The target is a STAS domain-containing protein from the Bacteroidota/Chlorobiota group.

Target sequence: MMVSHQNAKAASIQLGTNVLGGADAVEFSTLVRELGDKGVTTLVIDMSNVQIMNSSGLGMLVASLSTMRKFGGTVKFAAVPEKVQTLLTMTHLNSVFQMYPTTQEALDSQ

Starting nanobody, numbered sequentially along its chain: QVQLVESGGGLVQPGRSLRLSCAASGYTGELLYTAWYRQAPGKQRELVASIVLDDNTYYADSVKGRFTISRDNGKNTVYLQMNSLKPEDTAVYYCNVIQLGYWGQGTQVTVSS

A model of the two together, with the target as the first chain:
């Protein structure tokens, strides 16, 4: 996972190829909480490298929204692959997360 | 180990009500997404209702206005209140917690005159 700061209030996390929960979910949740502690209120999850995601992986993304809301912020998705879009539709989570074609468009949005 | 246990199904006449329960026994984390799915014979499993965090609910068009999803204060149990049941609601109903990678056994609902 790679973190990139746009400014003091906006950051992005680029996910790896396999988003399956487990130890990755612990690392991810720690990172999200640290960003919130530092004042980040707009978090963009860049999925451009994602090839595989399961229910547990999707659960950790929902957990990131819960965490960011506690800091008064939100979570946006960027570069969501078709397979992940299908998972979001099947769970109806596509109505919960705003999705953008690129990380920069997500960071620039309102 | 966490277990998902659905209950409250049965055989009822059209127009009657049932209340389904789902207990996530042994779960110690926060329930972030909970949902009810159903699967009729020969059909794919479909999302019936979901509750995300504390404030986002969804209902399939076929059940909207008739079914209500809820959670109790302990966050270990999810309910589905099913009113005005129709024969097309006949299915096995499954509870889902997204952080878990599996389903329960389901509970059979049969609506028949």
């Amino acid at each position: 996972m790679m973190v990139s700061h746009q400014n003091a209030k906006a950051a992005s996390i680029q996910l790896g190829t396999n988003v399956l929960g487990g130890a990755d979910a612990v690392e991810f949740s720690t990172l999200v909480r640290e960003l919130g502690d530092k004042g980040v209120t707009t978090l963009v999850i860049d999925m451009s490298n994602v090839q595989i995601m399961n229910s547990s992986g999707l659960g950790m993304l929902v957990a990131s929204l819960s965490t960011m809301r506690k800091f008064g912020g939100t979570v946006k998705f960027a570069a969501v692959p078709e397979k992940v879009q299908t998972l979001l539709t099947m769970t109806h989570l596509n109505s919960v997360f705003q999705m953008y074609p690129t990380t920069q468009e997500a960071l620039d949005s309102q | 180990q966490v277990q998902l246990v659905e209950s409250g199904g049965g055989l009822v006449q059209p127009g009657r009500s049932l209340r389904l329960s789902c207990a996530a026994s042994g779960y110690t984390g926060e329930l972030l997404y909970t949902a009810w799915y159903r699967q009729a014979p020969g059909k794919q499993r479909e999302l019936v209702a979901s509750i995300v965090l504390d404030d986002n609910t969804y209902y399939a068009d076929s059940v909207k206005g008739r079914f209500t999803i809820s959670r109790d204060n302990g966050k270990n149990t999810v309910y589905l209140q099913m009113n005005s049941l129709k024969p097309e609601d006949t299915a096995v109903y499954y509870c889902n917690v997204i952080q878990l990678g599996y389903w329960g056994q389901g509970t059979q609902v049969t609506v028949s005159s």

None of these binders was made or tested; all structures and binding effects are predictions.

Q: If N56Y+I98L were the only difference from the starting nanobody, would predicted binding stay the same?

A: No, it would increase, and this becomes the parent sequence. In the binder's CDR2, Asn56 only grazes target Arg69, whereas Tyr56 packs against target Val96, a contact binder Val52 gives up. In CDR3, Leu98 lies against target Ser55 and Leu58 as Ile98 did, but without the backbone hydrogen bond to Ser55. The ring may cover hydrophobic surface better, though neither substitution is tested alone.

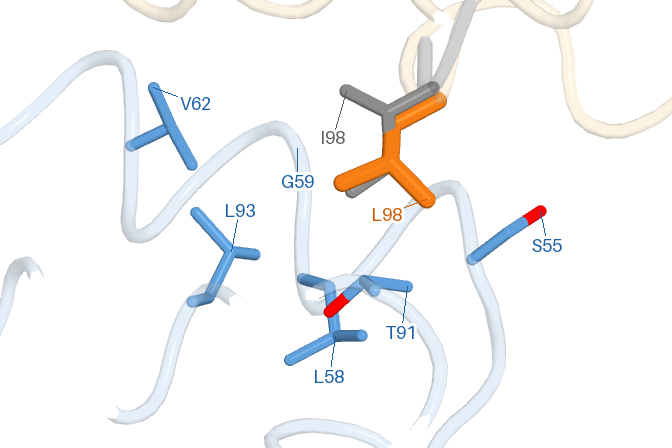
I98L near target Ser55, Leu58, Thr91 and Leu93, with the old side chain gray, the new one orange and target residues blue. Dashes in these pictures mark polar contacts in a single prediction; the discussion ignores those that don't recur across predictions.

Q: Is predicted binding stronger or weaker for Y33R+L53Y?

A: Much weaker, and the variant cannot be placed reliably. The parent's Tyr33, in CDR1, hydrogen-bonds to the backbone of target Thr91 and packs against Thr91 and Leu93. Its Leu53, in CDR2, meets target Val62, Leu65 and Ser66. Arginine would bring charge to a largely nonpolar patch, and tyrosine may crowd the helix.

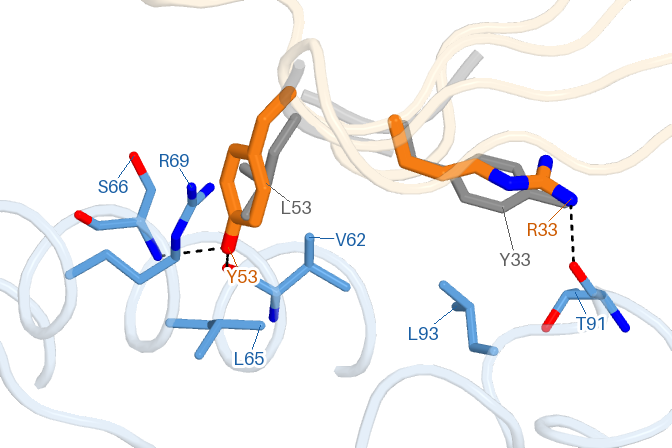
L53Y and Y33R beside target Val62, Leu65, Ser66, Thr91 and Leu93.

Q: If we make L32I+L98P, do we lose predicted affinity?

A: Yes, it falls sharply, and no dependable complex emerges. Binder Leu32 in CDR1 normally rests on target Ala63 and Ser66, and Leu98 on target Ser55 and Leu58. Isoleucine branches closer to the backbone, while proline shortens the side chain's reach and constrains the loop. Either could spoil the fit.

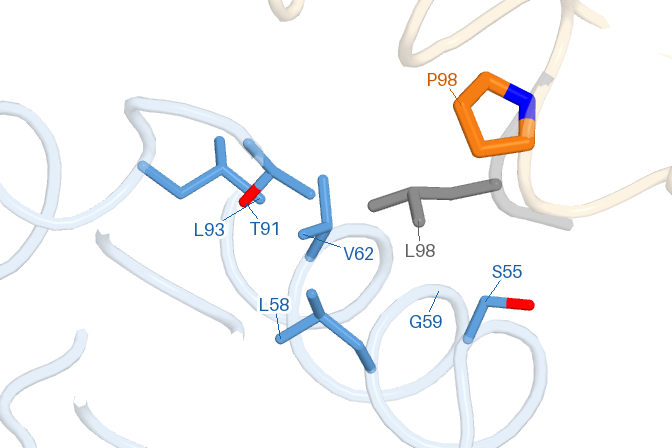
L98P near target Ser55, Leu58, Thr91 and Leu93.

Q: Does L53H+Y58N weaken or strengthen modelled binding?

A: It weakens it greatly, leaving the binding position uncertain. Histidine puts a polar ring where binder Leu53 meets target Val62, Leu65 and Ser66. Asparagine removes the CDR2 ring, Tyr58, that leans on target His92 in a loop. Both plausibly sacrifice nonpolar packing.

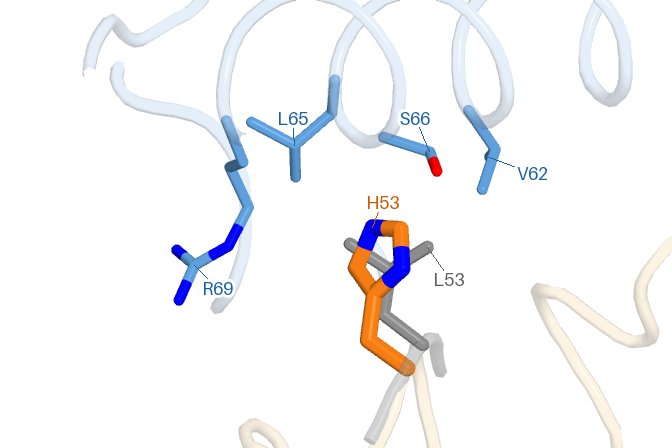
L53H beside target Val62, Leu65, Ser66 and Arg69.

Q: With Y33F+D55G+Y56N+L98I, would computed binding remain the same?

A: No, it would drop steeply, with no trustworthy arrangement on the target. The binder loses the Tyr33 hydroxyl that can bond to target Thr91, the Asp55 charge paired with target Arg69, and the Tyr56 ring on target Val96. Position 98 changes shape too, so the blame cannot be divided.

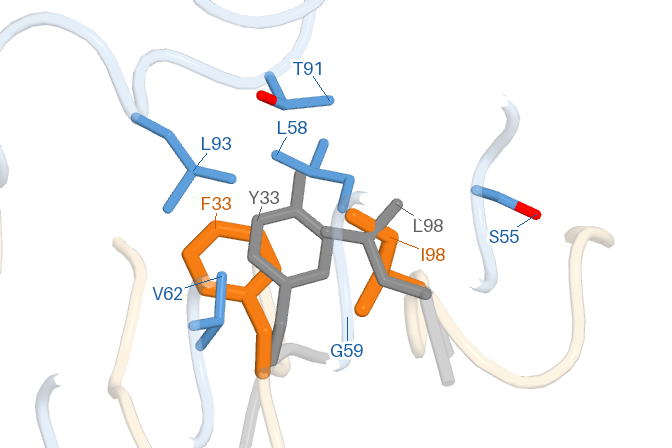
L98I and Y33F near target Leu58, Val62, Thr91 and Leu93.

Q: Which word fits the predicted binding of T34V+D55E+Q99E+G101D, stronger or weaker?

A: Stronger, and all four substitutions enter the parent sequence. Binder Glu55 keeps Asp55's salt bridge to target Arg69, though not its packing there. Position 34 makes no lasting contact either way. In CDR3, Glu99 trades Gln99's packing on target Gly59 for a light touch on Ser56, and Asp101, like the glycine it replaces, just brushes the target.

The new contacts appear elsewhere: binder Leu47 reaches target His92, Val52 regains target Val96, and the Leu100 backbone hydrogen-bonds to target Ser55. The benefit may therefore be indirect, from better seating of the nanobody.

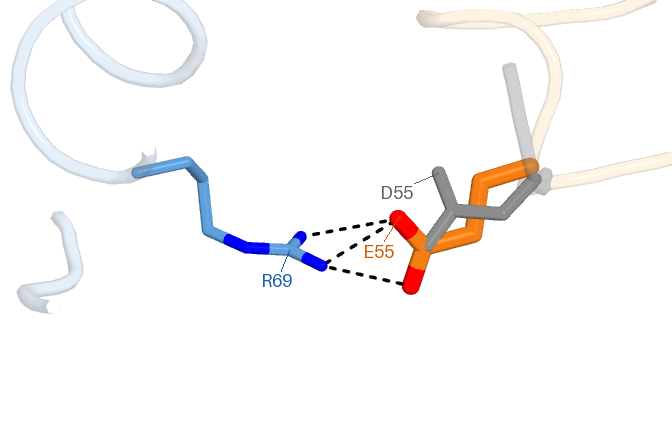
D55E beside target Arg69.

Q: Does making Y56G+E99Q cost predicted affinity?

A: Yes, affinity falls. By now binder Tyr56 packs against target Leu65 and Val96 and hydrogen-bonds to Arg69; glycine does none of this. Gln99 skims target Ser56 just as Glu99 does, and binder Leu100 loses its bond to target Ser55. The missing tyrosine is the likelier cause.

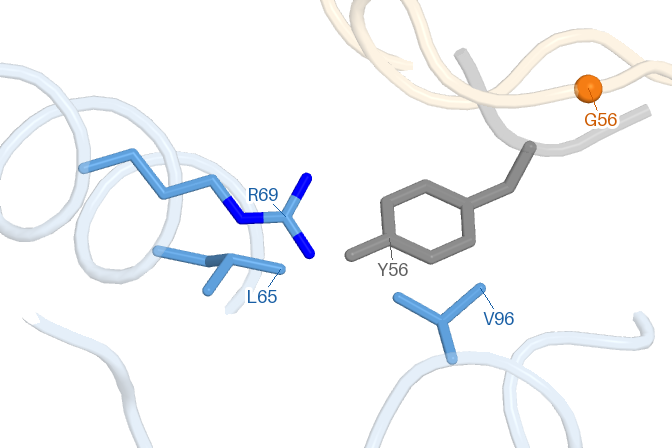
Y56G near target Leu65, Arg69 and Val96.

Q: Is Y58L+L98N expected to weaken or strengthen binding?

A: To weaken it severely, and no convincing complex is found. The parent's Leu98 now nestles among target Leu58, Thr91 and Leu93, where a polar amide would probably be poorly satisfied. Leucine at binder position 58 also lacks the flat face that tyrosine offers target His92.

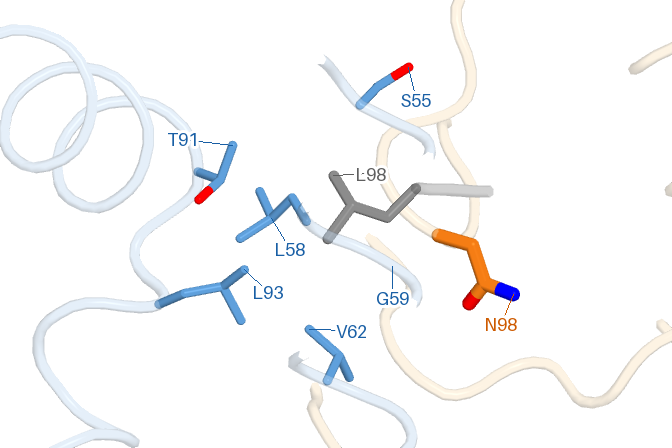
L98N near target Leu58, Thr91 and Leu93.

Q: If only E55D+Y56T separated a variant from the parent sequence, would predicted binding hold?

A: No, it would decrease greatly. Binder Asp55 still pairs with target Arg69, but Thr56 scarcely reaches target Val96 and loses tyrosine's contacts with Leu65 and Arg69. The binder's Leu47, Val52 and Leu100 each drop a contact, although its Asp101 gains a hydrogen bond to target Ser55. Keeping the salt bridge is apparently not enough.

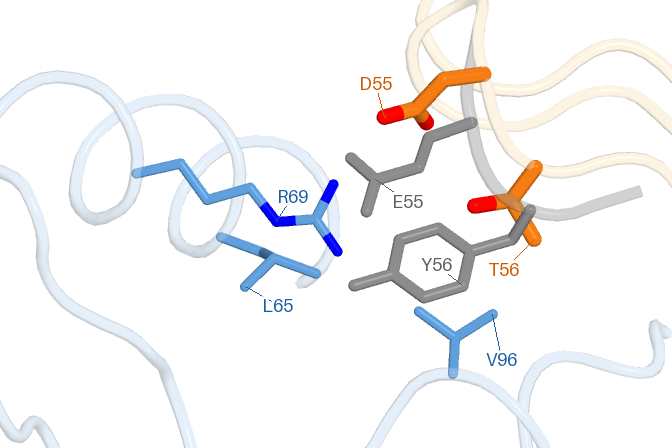
Y56T and E55D near target Leu65, Arg69 and Val96.

Q: Stronger or weaker: what is predicted for L31I+T57I?

A: Stronger, so this is the new parent sequence. Neither binder position 31 in CDR1 nor 57 in CDR2 touches the target consistently, before or after. The contacts do not explain the gain; an effect on loop shape is only a guess.

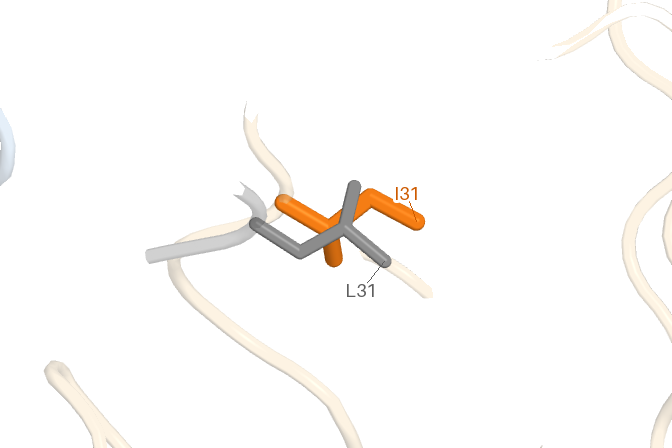
L31I, with no target residue close enough to be drawn.

Q: If we make L32Y+L53S+Y56L+Y58T, does modelled affinity drop?

A: Yes, by a lot. Binder Tyr32 adds target Ser66 to leucine's contacts with Val62 and Ala63, but the other three side chains shrink. Ser53 loses target Leu65, Leu56 cannot hydrogen-bond to target Arg69 and hardly meets Val96, and Thr58 only grazes target His92. Binder Leu98 and Leu100 lose contacts too. Thinning CDR2 seems to loosen the wider interface.

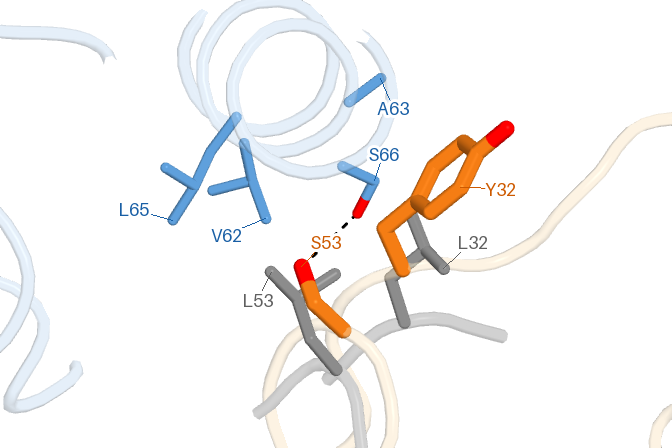
L32Y and L53S beside target Val62, Ala63, Leu65 and Ser66.

Q: Does Y33V+S50N+L53V+Y56V weaken or strengthen computed binding?

A: It weakens it heavily. The nanobody shifts, and its Val33 meets target Val62 instead of Thr91 and Leu93. In CDR2, Asn50 takes over the bond to the Thr91 backbone, where Ser50 made only slight contact. Val53 just brushes target Ser66 and Val56 loses touch. Despite new contacts elsewhere, binder Val52 and Leu98 also leave target Leu93, suggesting that the valines are too short to preserve the fit.

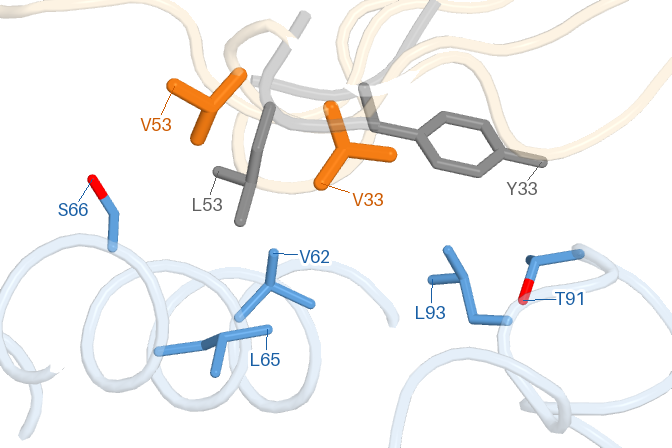
Y33V and L53V near target Val62, Leu65, Ser66, Thr91 and Leu93.

Q: Would L53F+Y58F leave predicted binding unchanged?

A: No, it would decrease. Binder Phe53 adds target Val62 and Arg69 to leucine's contacts with Leu65 and Ser66, and Phe58 still packs against target His92. However, binder Leu98 loses target Thr91. The larger residue at 53 may nudge the binder aside, or the hydroxyl at 58 may matter. Touching more residues need not mean fitting better.

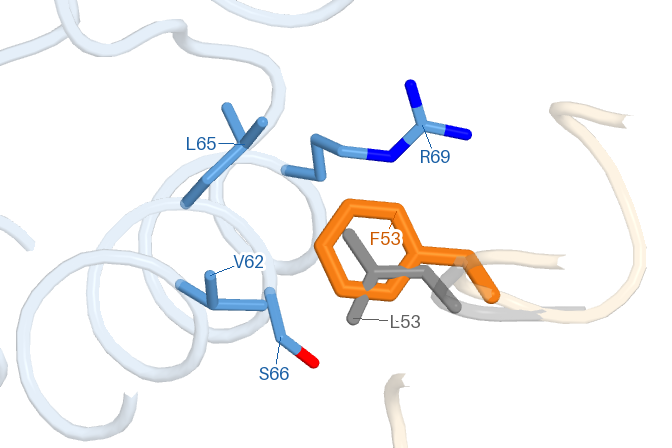
L53F beside target Val62, Leu65, Ser66 and Arg69.

Q: For Y56V+E99H, is expected binding stronger or weaker?

A: Weaker. Binder Val56 holds neither of tyrosine's target partners, Arg69 and Val96, and Glu55 loses its salt bridge. His99 stays as peripheral as Glu99. Binder Leu53 picks up target Arg69, and Ile57 reaches target His92 and Val96, but this packing apparently cannot replace what is lost.

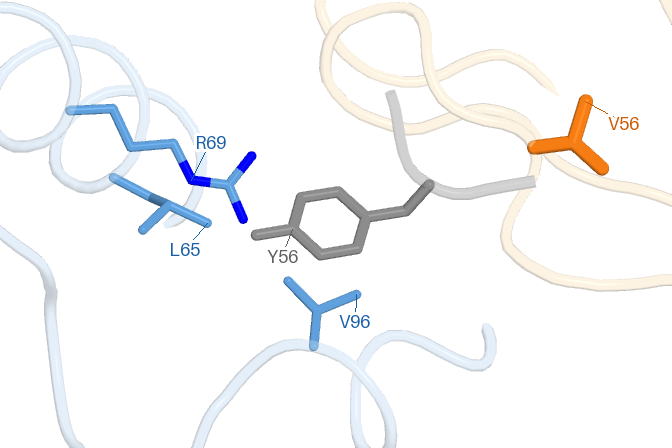
Y56V near target Leu65, Arg69 and Val96.

Q: Do we give up predicted affinity with V34T+E55D+I57T+E99Q?

A: Yes, it declines. All four restore starting residues. Binder positions 34 and 57 remain out of contact, 99 stays marginal, and Asp55 keeps the salt bridge. Yet binder Tyr56 loses its hydrogen bond to target Arg69, and Leu100 its bond to target Ser55. Some of the replaced residues may help position those neighbors.

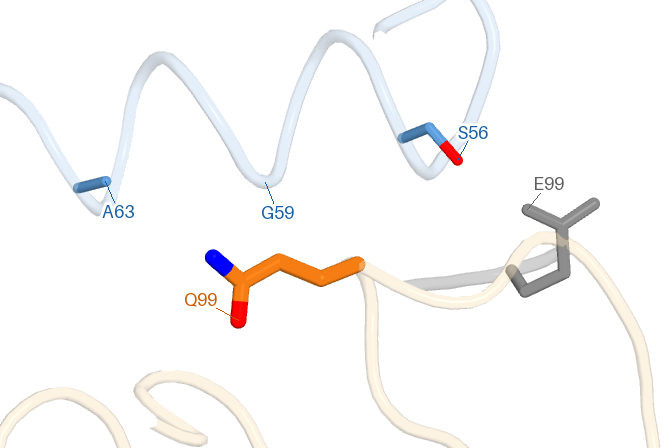
E99Q near target Ser56, Gly59 and Ala63, with the old binder laid onto the new pose.

Q: Does the model have Y56N+L98I weakening or strengthening binding?

A: Weakening it. Binder Asn56 touches target Val96 but makes no hydrogen bond to Arg69. Ile98 keeps target Leu58 and Thr91 while exchanging Leu93 for Ser55. Binder Asp101 also settles against target Ser55, and Leu100 loses its bond there. Undoing the first step thus supports that pair's value, without separating the two substitutions.

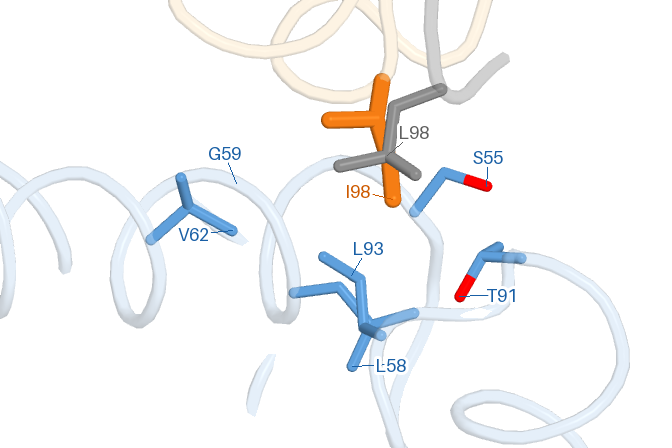
L98I near target Ser55, Leu58, Thr91 and Leu93.

Q: If E55D+Y56N+L98I+E99Q were the only change, would predicted binding stay level?

A: No, it would go down. Binder Asp55 retains the salt bridge and Gln99 remains at the fringe, but Asn56 again lacks the bond to target Arg69. Ile98 leaves target Leu58, Thr91 and Leu93 for Gly59. A new hydrogen bond from binder Asp101 to target Ser55 does not appear to compensate.

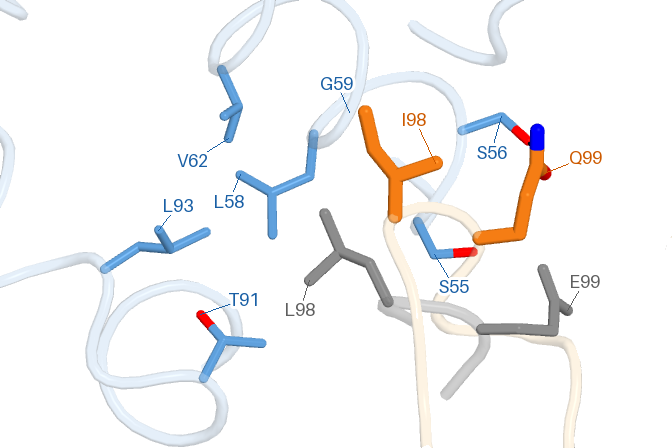
L98I and E99Q near target Ser55, Ser56, Leu58, Gly59 and Leu93.

Q: Is Y33F+Y56N+I57P+L98I a stronger or weaker binder in the prediction?

A: Far weaker. Binder Phe33 keeps target Leu93 but loses both the packing and the hydrogen bond at Thr91. Asn56 disengages, Pro57 stays out of contact, and Ile98 again swaps target Leu93 for Ser55, which binder Asp101 also engages. The drop exceeds that of Y56N+L98I alone, implicating the missing hydroxyl, proline's backbone constraint, or both.

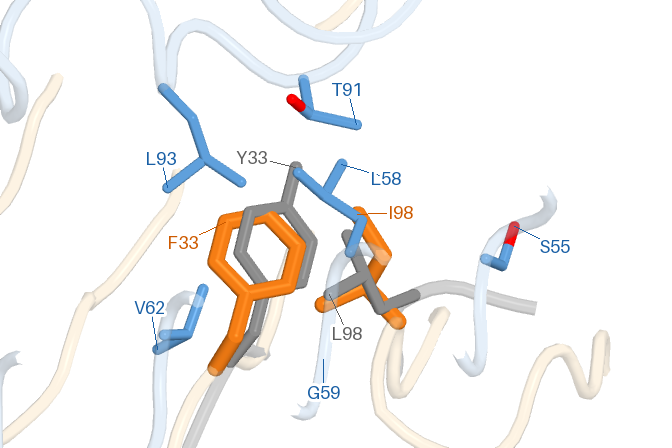
L98I and Y33F near target Ser55, Leu58, Thr91 and Leu93.

Q: If we make L98G+L100K, is computed affinity lost?

A: Yes, it falls a long way. Glycine vacates binder Leu98's place among target Leu58, Thr91 and Leu93. Lys100 only skims target Ser55 and Ser56, without leucine's backbone bond to Ser55 or its packing on Thr91. Binder Tyr33 stops packing on Thr91 too, suggesting that these three binder residues work as a cluster.

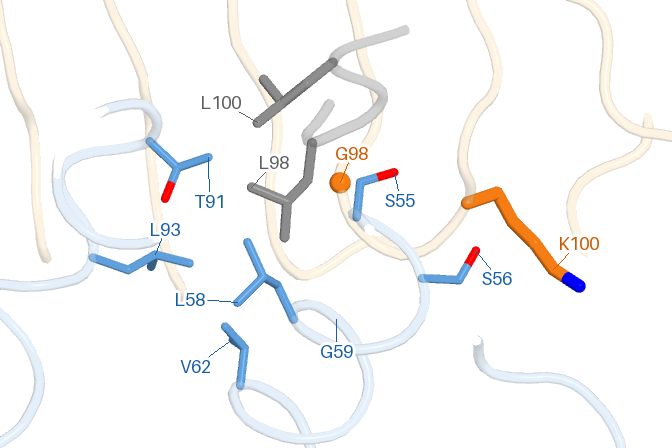
L98G and L100K near target Ser55, Leu58, Thr91 and Leu93.

The best design is the parent sequence from the tenth step, carrying L31I+T34V+D55E+N56Y+T57I+I98L+Q99E+G101D. It is predicted to bind far better than the start, with a confidently modelled interface.

Final sequence: QVQLVESGGGLVQPGRSLRLSCAASGYTGEILYVAWYRQAPGKQRELVASIVLDEYIYYADSVKGRFTISRDNGKNTVYLQMNSLKPEDTAVYYCNVLELDYWGQGTQVTVSS

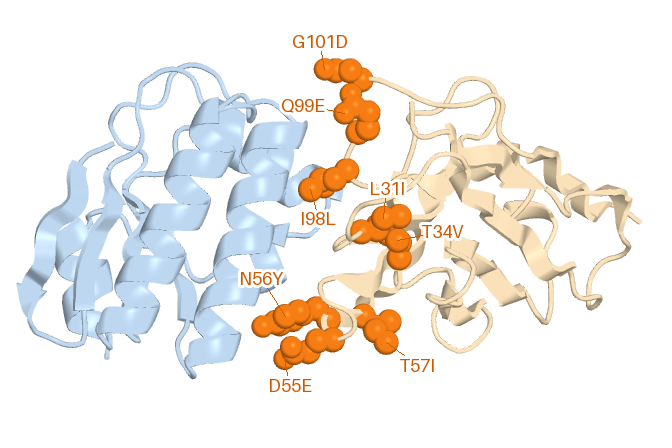
The whole final complex, with the target pale blue, the binder pale orange and the side chains that differ from the start as orange spheres.

The predictions favor a binder that covers this target's nonpolar helical surface and adds a few well-placed polar bonds. Around target Leu58, Thr91 and Leu93, they favor leucines at binder positions 98 and 100 and tyrosine at 33. Tyr33 hydrogen-bonds to the target Thr91 backbone, and the Leu100 backbone to target Ser55. In the framework, Tyr37 bonds to the backbone of target Met90, and Leu47 packs against target Thr91 and His92.

At target Arg69, the models favor an acid at binder position 55, glutamate in the best design, beside a Tyr56 that bonds to the arginine and covers target Val96. Medium-sized aliphatic side chains complete the surface: binder Leu32 on target Val62 and Ala63, Val52 on target Leu93 and Val96, and Leu53 on target Leu65 and Ser66. Binder Tyr58 supplies a ring for target His92.

The predictions disfavor replacing the tyrosines at 33, 56 and 58, putting either a ring or a smaller residue at 53, and exchanging Leu98 for isoleucine, proline, asparagine or glycine. Because every step combines substitutions, these preferences for individual positions remain inferences.